# Designing a minibinder against Gp37

The target is the Gp37 protein from Alphaproteobacteria.

Target sequence: MIGEVEAAIVERLTGQLTGVKVEAFPDKPDTYNMHHPKGTVLVAFGRSTYSAPRSIDLVVQERRVEWDITLLMRNLRDHAGAYDVLDAIRLVLTGWRTSGCGKLMPVREQFLDQRQGVWTFVLTMAHSVTVVECAEEEDLPLLKRVNTEDDYGTTQAPPGEPDDD

Starting binder sequence: GRDLTREELEELRAILREVLLPYNGGRPPAEQQLRYYFLFFHRWFRRNEGSDDFDVANLTPDQARYYMRRFVRHLDRNR

Backbone model:
């Protein structure tokens, strides 16, 4: 699910922005190198938080998902610089949704860095996704739908901690 | 989180450069690569340790060294 939503955001921005490269955030810093003459926009999953379940019979809860949109731009103000691209991303994504998700909305914008003529900004966008427990398949000739009283009510671990930390 | 000043950025980068030496074969990374390591550290920190009230701009030098060492261990395990 996360990978599909990431790809949808990349596709949306690629189709709506001009003059910049849009891609998923690279896996490793060792080999990454920005080559685009104007700039690059990187899309990454940020983090999720889960609300308490809404029902004692079913696990139904809200997942708030944050997405980090990183701008690496060669210009700040001139000719589709960082300010123009930041404004464009905000316009393009605010209120937009992909299938199965709530509408994106801006959470925060932050200047991060300027070095060697590259300006770095991070825009955080968030939306909600409803999480529903997995329904077990019943007997083949009959599927009876009842509120499942489930052992899935045992606490699942929160989204994983960093492995070795 | 607030924007980092130039002085804060240079201090944090100096610490990150130091911490990366063992990971990078005893050599400092090129300055362009240091930008990407810092960007990756910032993202890693926000995902794993930070909050709206505790971000990279709030780190003391000792805290920065501590978290950057943890970040580099994470990178090393995922080579």
């Amino acid at each position: 699910m996360i990978g599909e939503v990431e790809a949808a955001i990349v596709e949306r921005l690629t189709g709506q922005l001009t003059g910049v490269k849009v891609e998923a955030f690279p896996d490793k810093p060792d080999t990454y190198n920005m080559h685009h003459p104007k700039g690059t926009v990187l899309v990454a999953f940020g983090r999720s938080t889960y609300s308490a379940p809404r029902s004692i019979d079913l696990v139904v809860q809200e997942r708030r998902v944050e997405w980090d949109i990183t701008l690496l731009m060669r210009n700040l103000r001139d000719h589709a610089g960082a300010y123009d691209v930041l404004d464009a991303i905000r316009l393009v994504l605010t209120g937009w949704r992909t299938s199965g998700c709530g509408k994106l909305m801006p959470v925060r914008e932050q200047f991060l860095d300027q070095r060697q003529g590259v300006w770095t900004f991070v825009l955080t966008m968030a939306h909600s996704v409803t999480v529903v427990e997995c329904a077990e398949e019943e007997d083949l000739p009959l599927l009876k739908r009842v509120n499942t009283e489930d052992d899935y009510g045992t606490t699942q671990a929160p989204p994983g901690e960093p492995d070795d930390d | 989180g607030r924007d980092l000043t130039r002085e804060e950025l240079e201090e944090l980068r100096a610490i990150l450069r130091e911490v990366l030496l063992p990971y990078n074969g005893g050599r400092p990374p090129a300055e362009q690569q240091l930008r990407y390591y810092f960007l990756f550290f910032h993202r890693w920190f926000r995902r794993n340790e930070g909050s709206d009230d505790f971000d990279v701009a709030n780190l003391t030098p000792d805290q920065a060294r501590y978290y950057m060492r943890r970040f580099v261990r994470h990178l090393d395990r995922n080579r």

Every structure and outcome here is a computed prediction, untested by experiment.

## 1. Y23N, Q32L and F40L

In the starting binder, our first template, Tyr23 and Gln32 hydrogen-bond to target Asp30 and Asn33 respectively, while Phe40 lies against target Phe25, Pro26, Lys28 and Pro29. Is predicted binding diminished in the candidate with Y23N, Q32L and F40L?

Yes, diminished, so the template stays. The candidate cannot be placed reliably on the target. Losing two aromatic rings and a polar amide may weaken the fit, but no single substitution can be blamed.

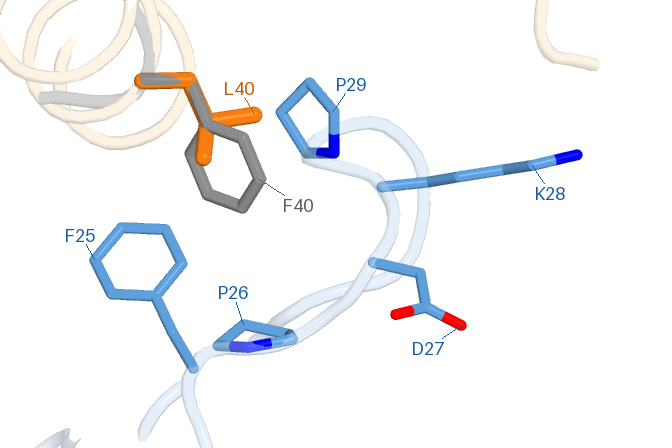
F40L is overlaid on the template's pose beside target Phe25 to Pro29, with the old side chain gray, the new one orange and target residues blue. Here and below, any dashes link polar atoms that lie close in one sampled model; some don't hold up in repeat predictions, and the text doesn't count them.

## 2. Q33R

Binder Gln33, in helix 2, only grazes the target loop from Pro29 to Tyr32. Could you tell me whether Q33R loses or gains affinity?

It gains predicted affinity and becomes the template. Arg33 hydrogen-bonds to target Asn33 and the backbone of Pro29, Asp30 and Tyr32. Arginine's length and multiple donors probably let it engage carbonyls that glutamine could not.

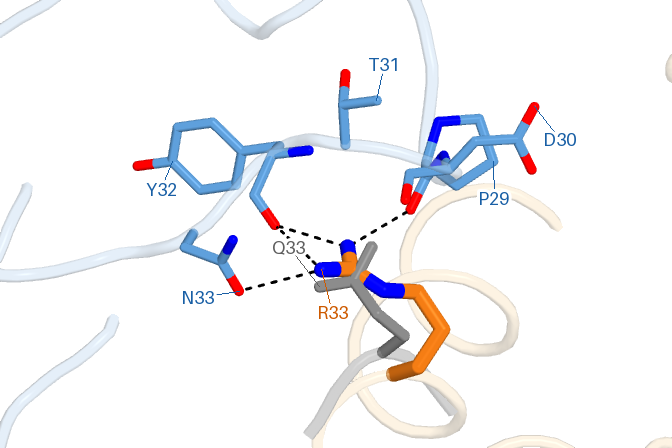
Q33R is shown with the target loop from Pro29 to Asn33.

## 3. G1D

Gly1, at the binder's tip, brushes target Arg108 and Gln110. How does G1D change affinity?

It probably leaves predicted affinity unchanged, and is not kept. Asp1 hardly meets target Arg108, suggesting that an opposite charge on a loose terminus adds little.

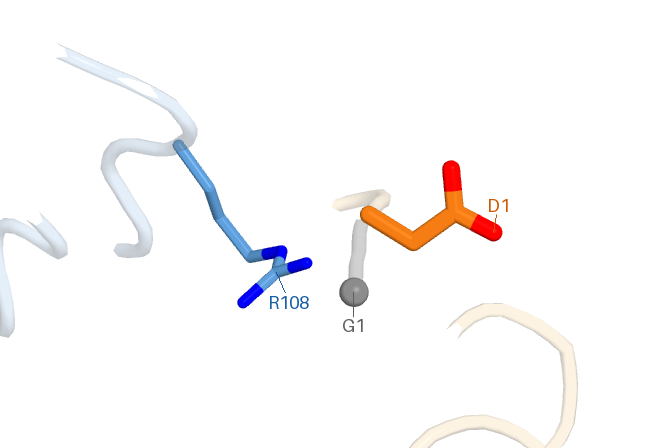
G1D is shown near target Arg108.

## 4. L4F, Y36T and L75Y

Binder Leu4 skims target Gln110 to Leu112, and Leu75 rests on target Pro29. Binder Tyr36 lies against target Tyr32 and Asn33 and hydrogen-bonds to the Met34 backbone. Would you expect L4F, Y36T and L75Y to loosen the binder's hold?

Yes, the modelled hold loosens greatly, and all three are dropped. No dependable binding arrangement emerges. Threonine probably cannot span the gap that Tyr36 fills, though either new ring could also contribute.

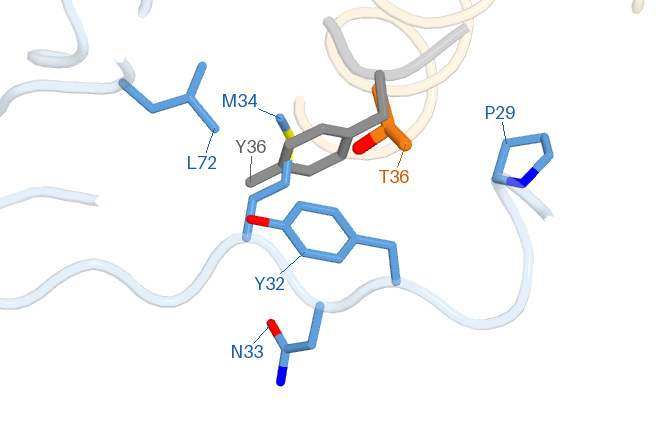
Y36T is shown among target Pro29, Tyr32, Asn33, Met34 and Leu72.

## 5. R33M and R47Q

Binder Arg33 hydrogen-bonds along the target loop around Asp30, and binder Arg47 touches target Gly46. True or false: R33M with R47Q would cost some binding?

True, binding is predicted to weaken, so both arginines stay. Met33 still touches target Asp30 but makes none of the hydrogen bonds, while Gln47 adds one to the target's Phe45 backbone. The lost loop bonds are the likelier cause, although the substitutions are not separated.

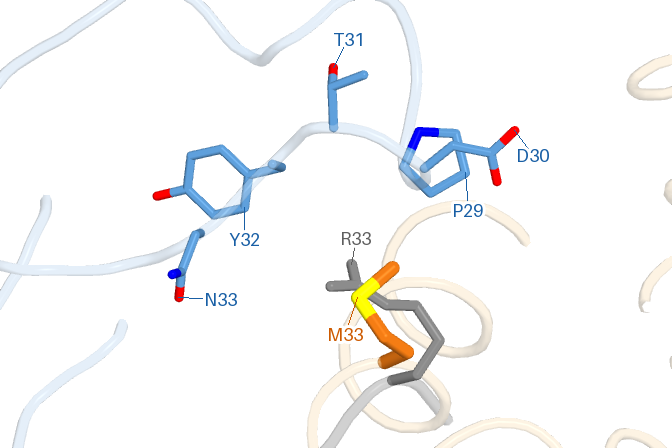
R33M is shown beside target Pro29 to Asn33.

## 6. R2S, L39S and R46Q

The backbone of binder Arg2 bonds to target Gln110, and Leu39 sits against target Phe25 and Thr70. Binder Arg46 forms salt bridges with target Glu66 and Asp68, close to target Arg47 and Arg108. What change in predicted affinity results from R2S, L39S and R46Q?

Predicted affinity falls sharply, and the template stands. The binder's placement becomes uncertain. Removing a central hydrophobic contact together with the salt bridges plausibly takes away too much support.

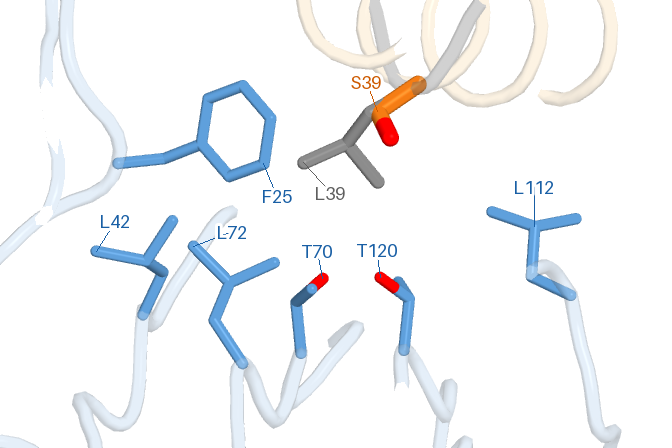
L39S is overlaid on the template's pose among target Phe25, Leu42, Thr70, Leu72, Leu112 and Thr120.

## 7. F38I, F40V and S51L

Binder Phe38 contacts target Leu112, Phe40 covers target Phe25 to Pro29, and Ser51 just reaches target Arg47. Is binding diminished with F38I, F40V and S51L?

Yes, predicted binding is greatly diminished, and the candidate is set aside. It yields no trustworthy complex. Isoleucine and valine offer less surface than phenylalanine, and branching near the backbone can disfavor a helix, so both packing and helix 2 may suffer.

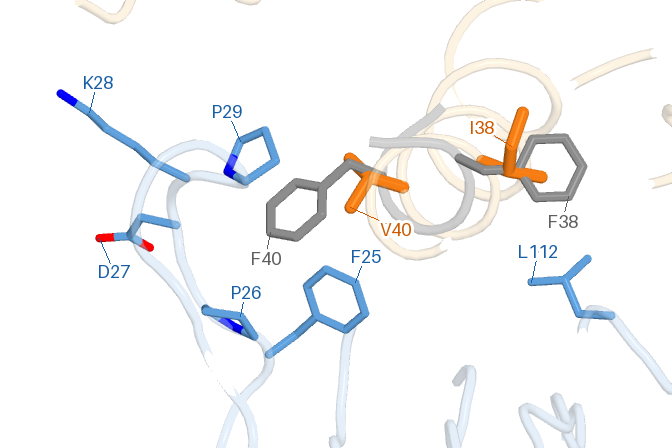
F40V and F38I are overlaid on the template's pose with target Phe25 to Pro29 and Leu112.

## 8. F40Y

The ring of binder Phe40 nestles against the target loop from Phe25 to Pro29. Could you say whether F40Y alone loses or gains affinity?

It loses predicted affinity, so Phe40 remains. Tyr40 touches the same residues and adds a hydrogen bond to the target's Pro26 backbone, but contacts elsewhere disappear, including binder Leu9 with target Leu112. Accommodating the hydroxyl may shift the binder at a cost that the new bond does not repay.

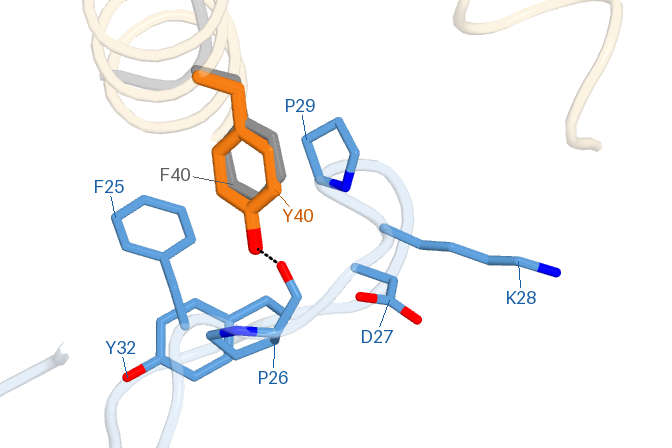
F40Y is shown with target Phe25 to Pro29 and Tyr32.

## 9. L4Q and F40H

Binder Leu4 lightly touches target Gln110 to Leu112, while Phe40 lines the target's Phe25 loop. How do L4Q and F40H change affinity?

They probably lower it, according to the prediction, and neither is kept. His40 bonds to the target's Pro26 backbone but loses Asp27. Gln4 has no lasting contact, and binder Arg2 and Asp3 lose their bonds to target Gln110 and Phe111. Either a disturbed terminus or the smaller, more polar ring could be responsible.

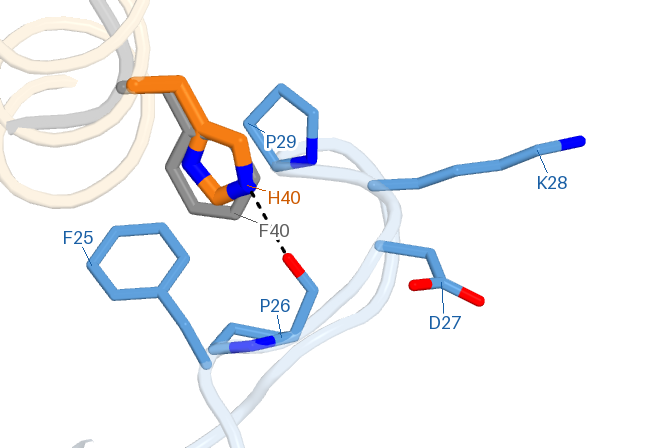
F40H is shown against target Phe25 to Pro29.

## 10. E31H and R43F

Binder Glu31 forms a salt bridge with target Arg115. Binder Arg43 touches target Phe25 and Ala44 and bonds to the Phe45 backbone. Would you expect E31H and R43F to loosen the hold?

Yes, the computed hold loosens, and the template is unchanged. His31 contacts target Gln116, while Phe43 meets target Phe25, Asp68, Thr70 and Val122. This packing apparently fails to offset the lost salt bridge, the lost hydrogen bond and binder Phe38 parting from target Leu112.

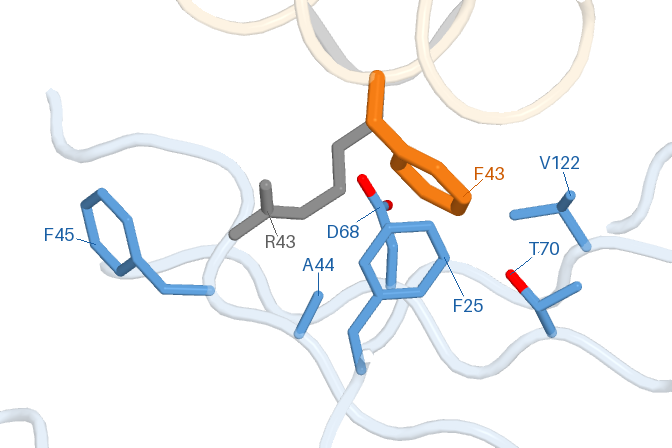
R43F is shown among target Phe25, Ala44, Phe45, Asp68, Thr70 and Val122.

## 11. D55A and L75N

Binder Asp55, in a loop, scarcely reaches target Gln110, while Leu75 in helix 3 leans on target Pro29. True or false: D55A with L75N would cost some binding?

True, the predicted loss is large, and both are discarded. No convincing docking remains. Asparagine is probably a poor partner for the nonpolar proline ring, but these modest contacts hardly explain so large an effect; the binder's own fold may be affected.

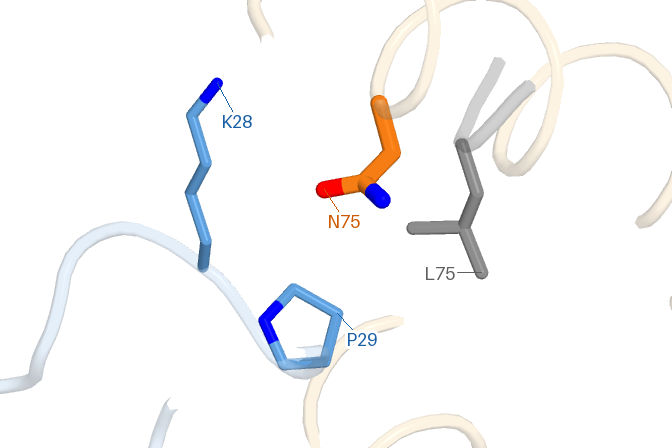
L75N is shown beside target Lys28 and Pro29.

## 12. R35Q

Binder Arg35, in helix 2, bonds to the backbone of target Arg115 and touches Val118. How would you describe the change in predicted affinity from R35Q?

Predicted affinity rises, making this the template. Gln35 fits against target Asp113, Arg115 and Val118, hydrogen-bonding to Thr120 and the Val118 backbone. A shorter, neutral amide probably suits these strands better and avoids positive charge near target Arg115.

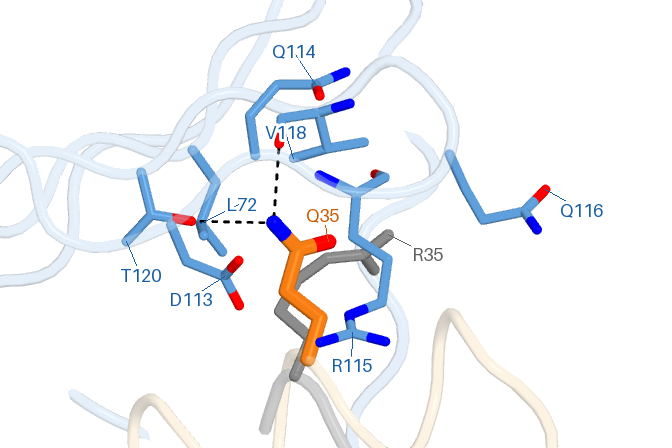
R35Q is shown with target Leu72, Asp113 to Gln116, Val118 and Thr120.

## 13. Q32R and H42Y

Binder Gln32 now only skirts target Arg115, Gln116 and Val118, while His42 rests on target Leu112. Is binding diminished with Q32R and H42Y?

No, predicted binding is enhanced, and both join the template. Arg32 bonds to the target's Gln116 backbone and touches Val118, despite approaching positively charged Arg74. Tyr42 keeps target Leu112, reaches Val122 and hydrogen-bonds to Gln110. Greater reach may help at either position.

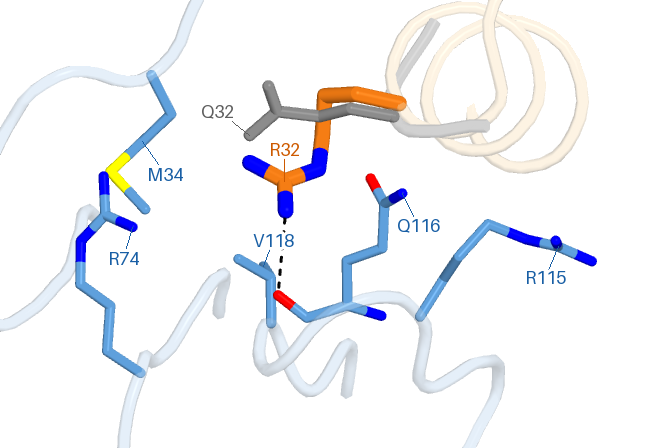
Q32R is shown among target Met34, Arg74, Arg115, Gln116 and Val118.

## 14. E10D, R13Y and R43H

In binder helix 1, Glu10 pairs with target Arg115, while Arg13 pairs with target Asp113 and bonds to the Gln114 backbone but lies against the like-charged Arg115. Binder Arg43 meets target Phe25, Ala44 and Phe45. Could you tell me whether the candidate with E10D, R13Y and R43H loses or gains affinity?

It gains predicted affinity, and all three carry forward. Asp10 keeps the salt bridge, and Tyr13 hydrogen-bonds to target Asp113 while lying against Arg115. His43 bonds to target Thr70 and contacts Phe25, Asp68 and Val122. Elsewhere, binder Glu31 loses its salt bridge. Relieved repulsion and a compact polar ring at position 43 are both plausible contributors.

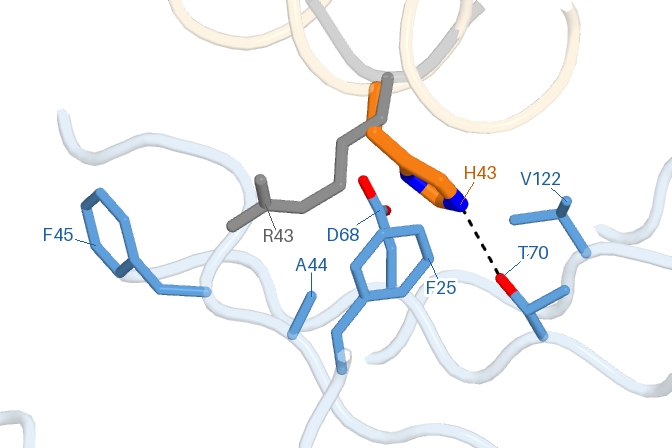
R43H is shown with target Phe25, Ala44, Phe45, Asp68, Thr70 and Val122.

## 15. R47W

Binder Arg47 now hydrogen-bonds to the backbone of target Phe45. How does R47W change affinity?

It is predicted to lower it, so arginine stays. Trp47 lies against target Phe45 without that bond, and binder His43 loses touch with target Val122. The exposed backbone here seems to suit a flexible donor better than a bulky ring.

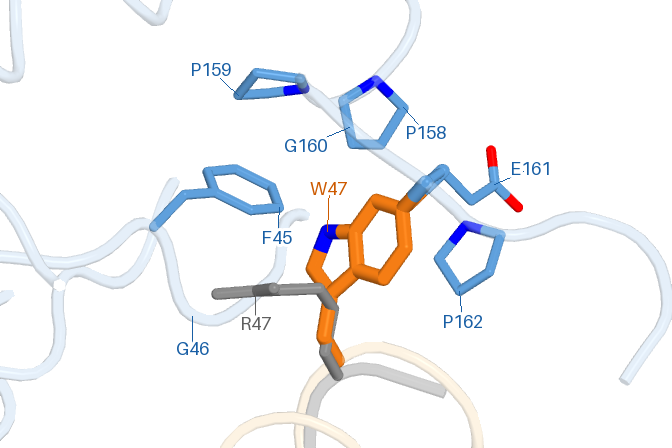
R47W is shown with target Phe45, Gly46 and Pro158 to Pro162.

## 16. F40W

Binder Phe40 contacts target Phe25, Pro26, Lys28 and Pro29. Would you expect F40W to loosen the hold?

No, the modelled hold is about the same, and the template keeps Phe40. Trp40 preserves those contacts, reaches target Tyr32 and bonds to the backbone of Pro26 and Asp27. There appears to be room for a larger ring, although the contacts do not explain why it brings no gain.

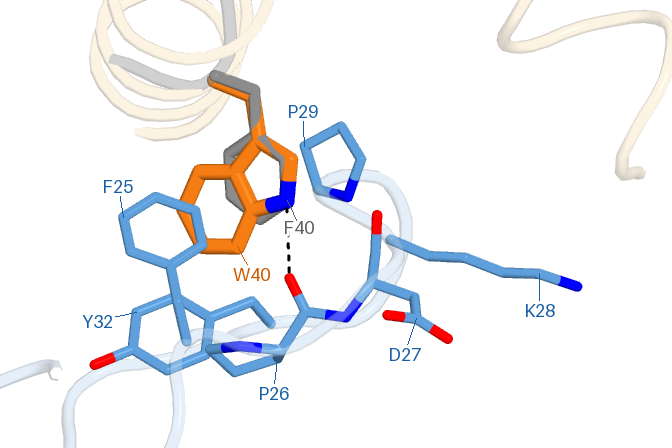
F40W is shown beside target Phe25 to Pro29 and Tyr32.

## 17. N78E

Binder Asn78, at the end of helix 3, makes only glancing contact with target Lys28. True or false: N78E would cost some binding?

False, predicted binding is retained, though the substitution is not adopted. Glu78 remains just as marginal, probably too loosely placed to benefit from the lysine's charge.

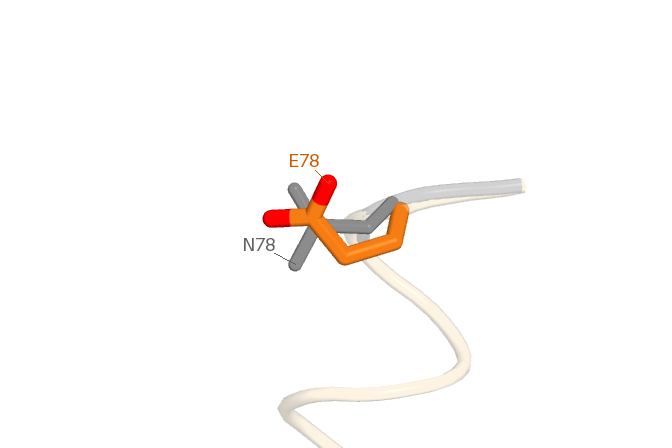
N78E is shown with no target residue near enough to draw.

## What does this target want from a binder?

The best design is candidate 14, which carries E10D, R13Y, Q32R, Q33R, R35Q, H42Y and R43H. It is predicted to bind far better than the start, with a confidently modelled interface.

Final binder sequence: GRDLTREELDELYAILREVLLPYNGGRPPAERRLQYYFLFFYHWFRRNEGSDDFDVANLTPDQARYYMRRFVRHLDRNR

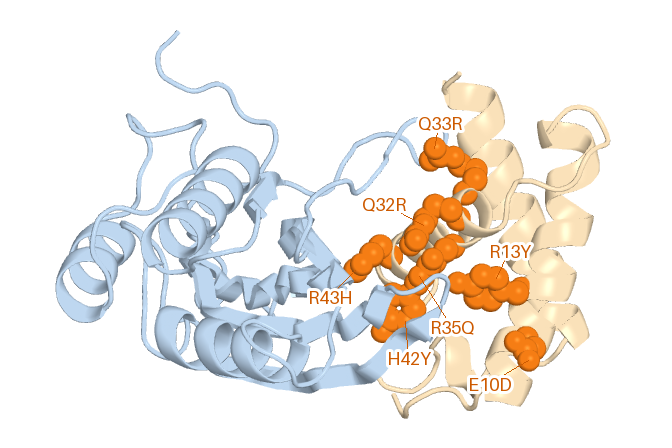
The final complex is shown with the target pale blue, the binder pale orange and side chains that differ from the start as orange spheres.

The predictions favor an interface carried by binder helix 2. Against the target loop from Phe25 to Met34, they favor a long hydrogen-bond donor at binder position 33 and a largely nonpolar aromatic ring at 40, either phenylalanine or tryptophan. Binder Tyr23, Tyr36, Tyr37 and Leu75 also meet this loop, although their individual worth is not isolated.

Against the target's strands, the predictions favor neutral glutamine over arginine at binder position 35, beside hydrophobic Phe38 and Leu39. In the final design, Gln35 settles against target Arg115 and bonds to its backbone. Rings that both pack and hydrogen-bond appear to suit binder positions 13, 42 and 43, with an acid at 10 facing target Arg115 and arginine at 32 reaching the target backbone, but that evidence comes from grouped substitutions. Binder Arg46 supplies salt bridges to target Glu66 and Asp68, and binder Arg47 bonds to the target's Phe45 backbone.

The predictions disfavor tyrosine at binder position 40, tryptophan at 47, and combinations that shrink the packing residues at 36, 38, 39 and 40 or replace Leu75. Acids added near the binder's ends make little difference, and an extra hydrogen bond does not by itself ensure stronger predicted binding.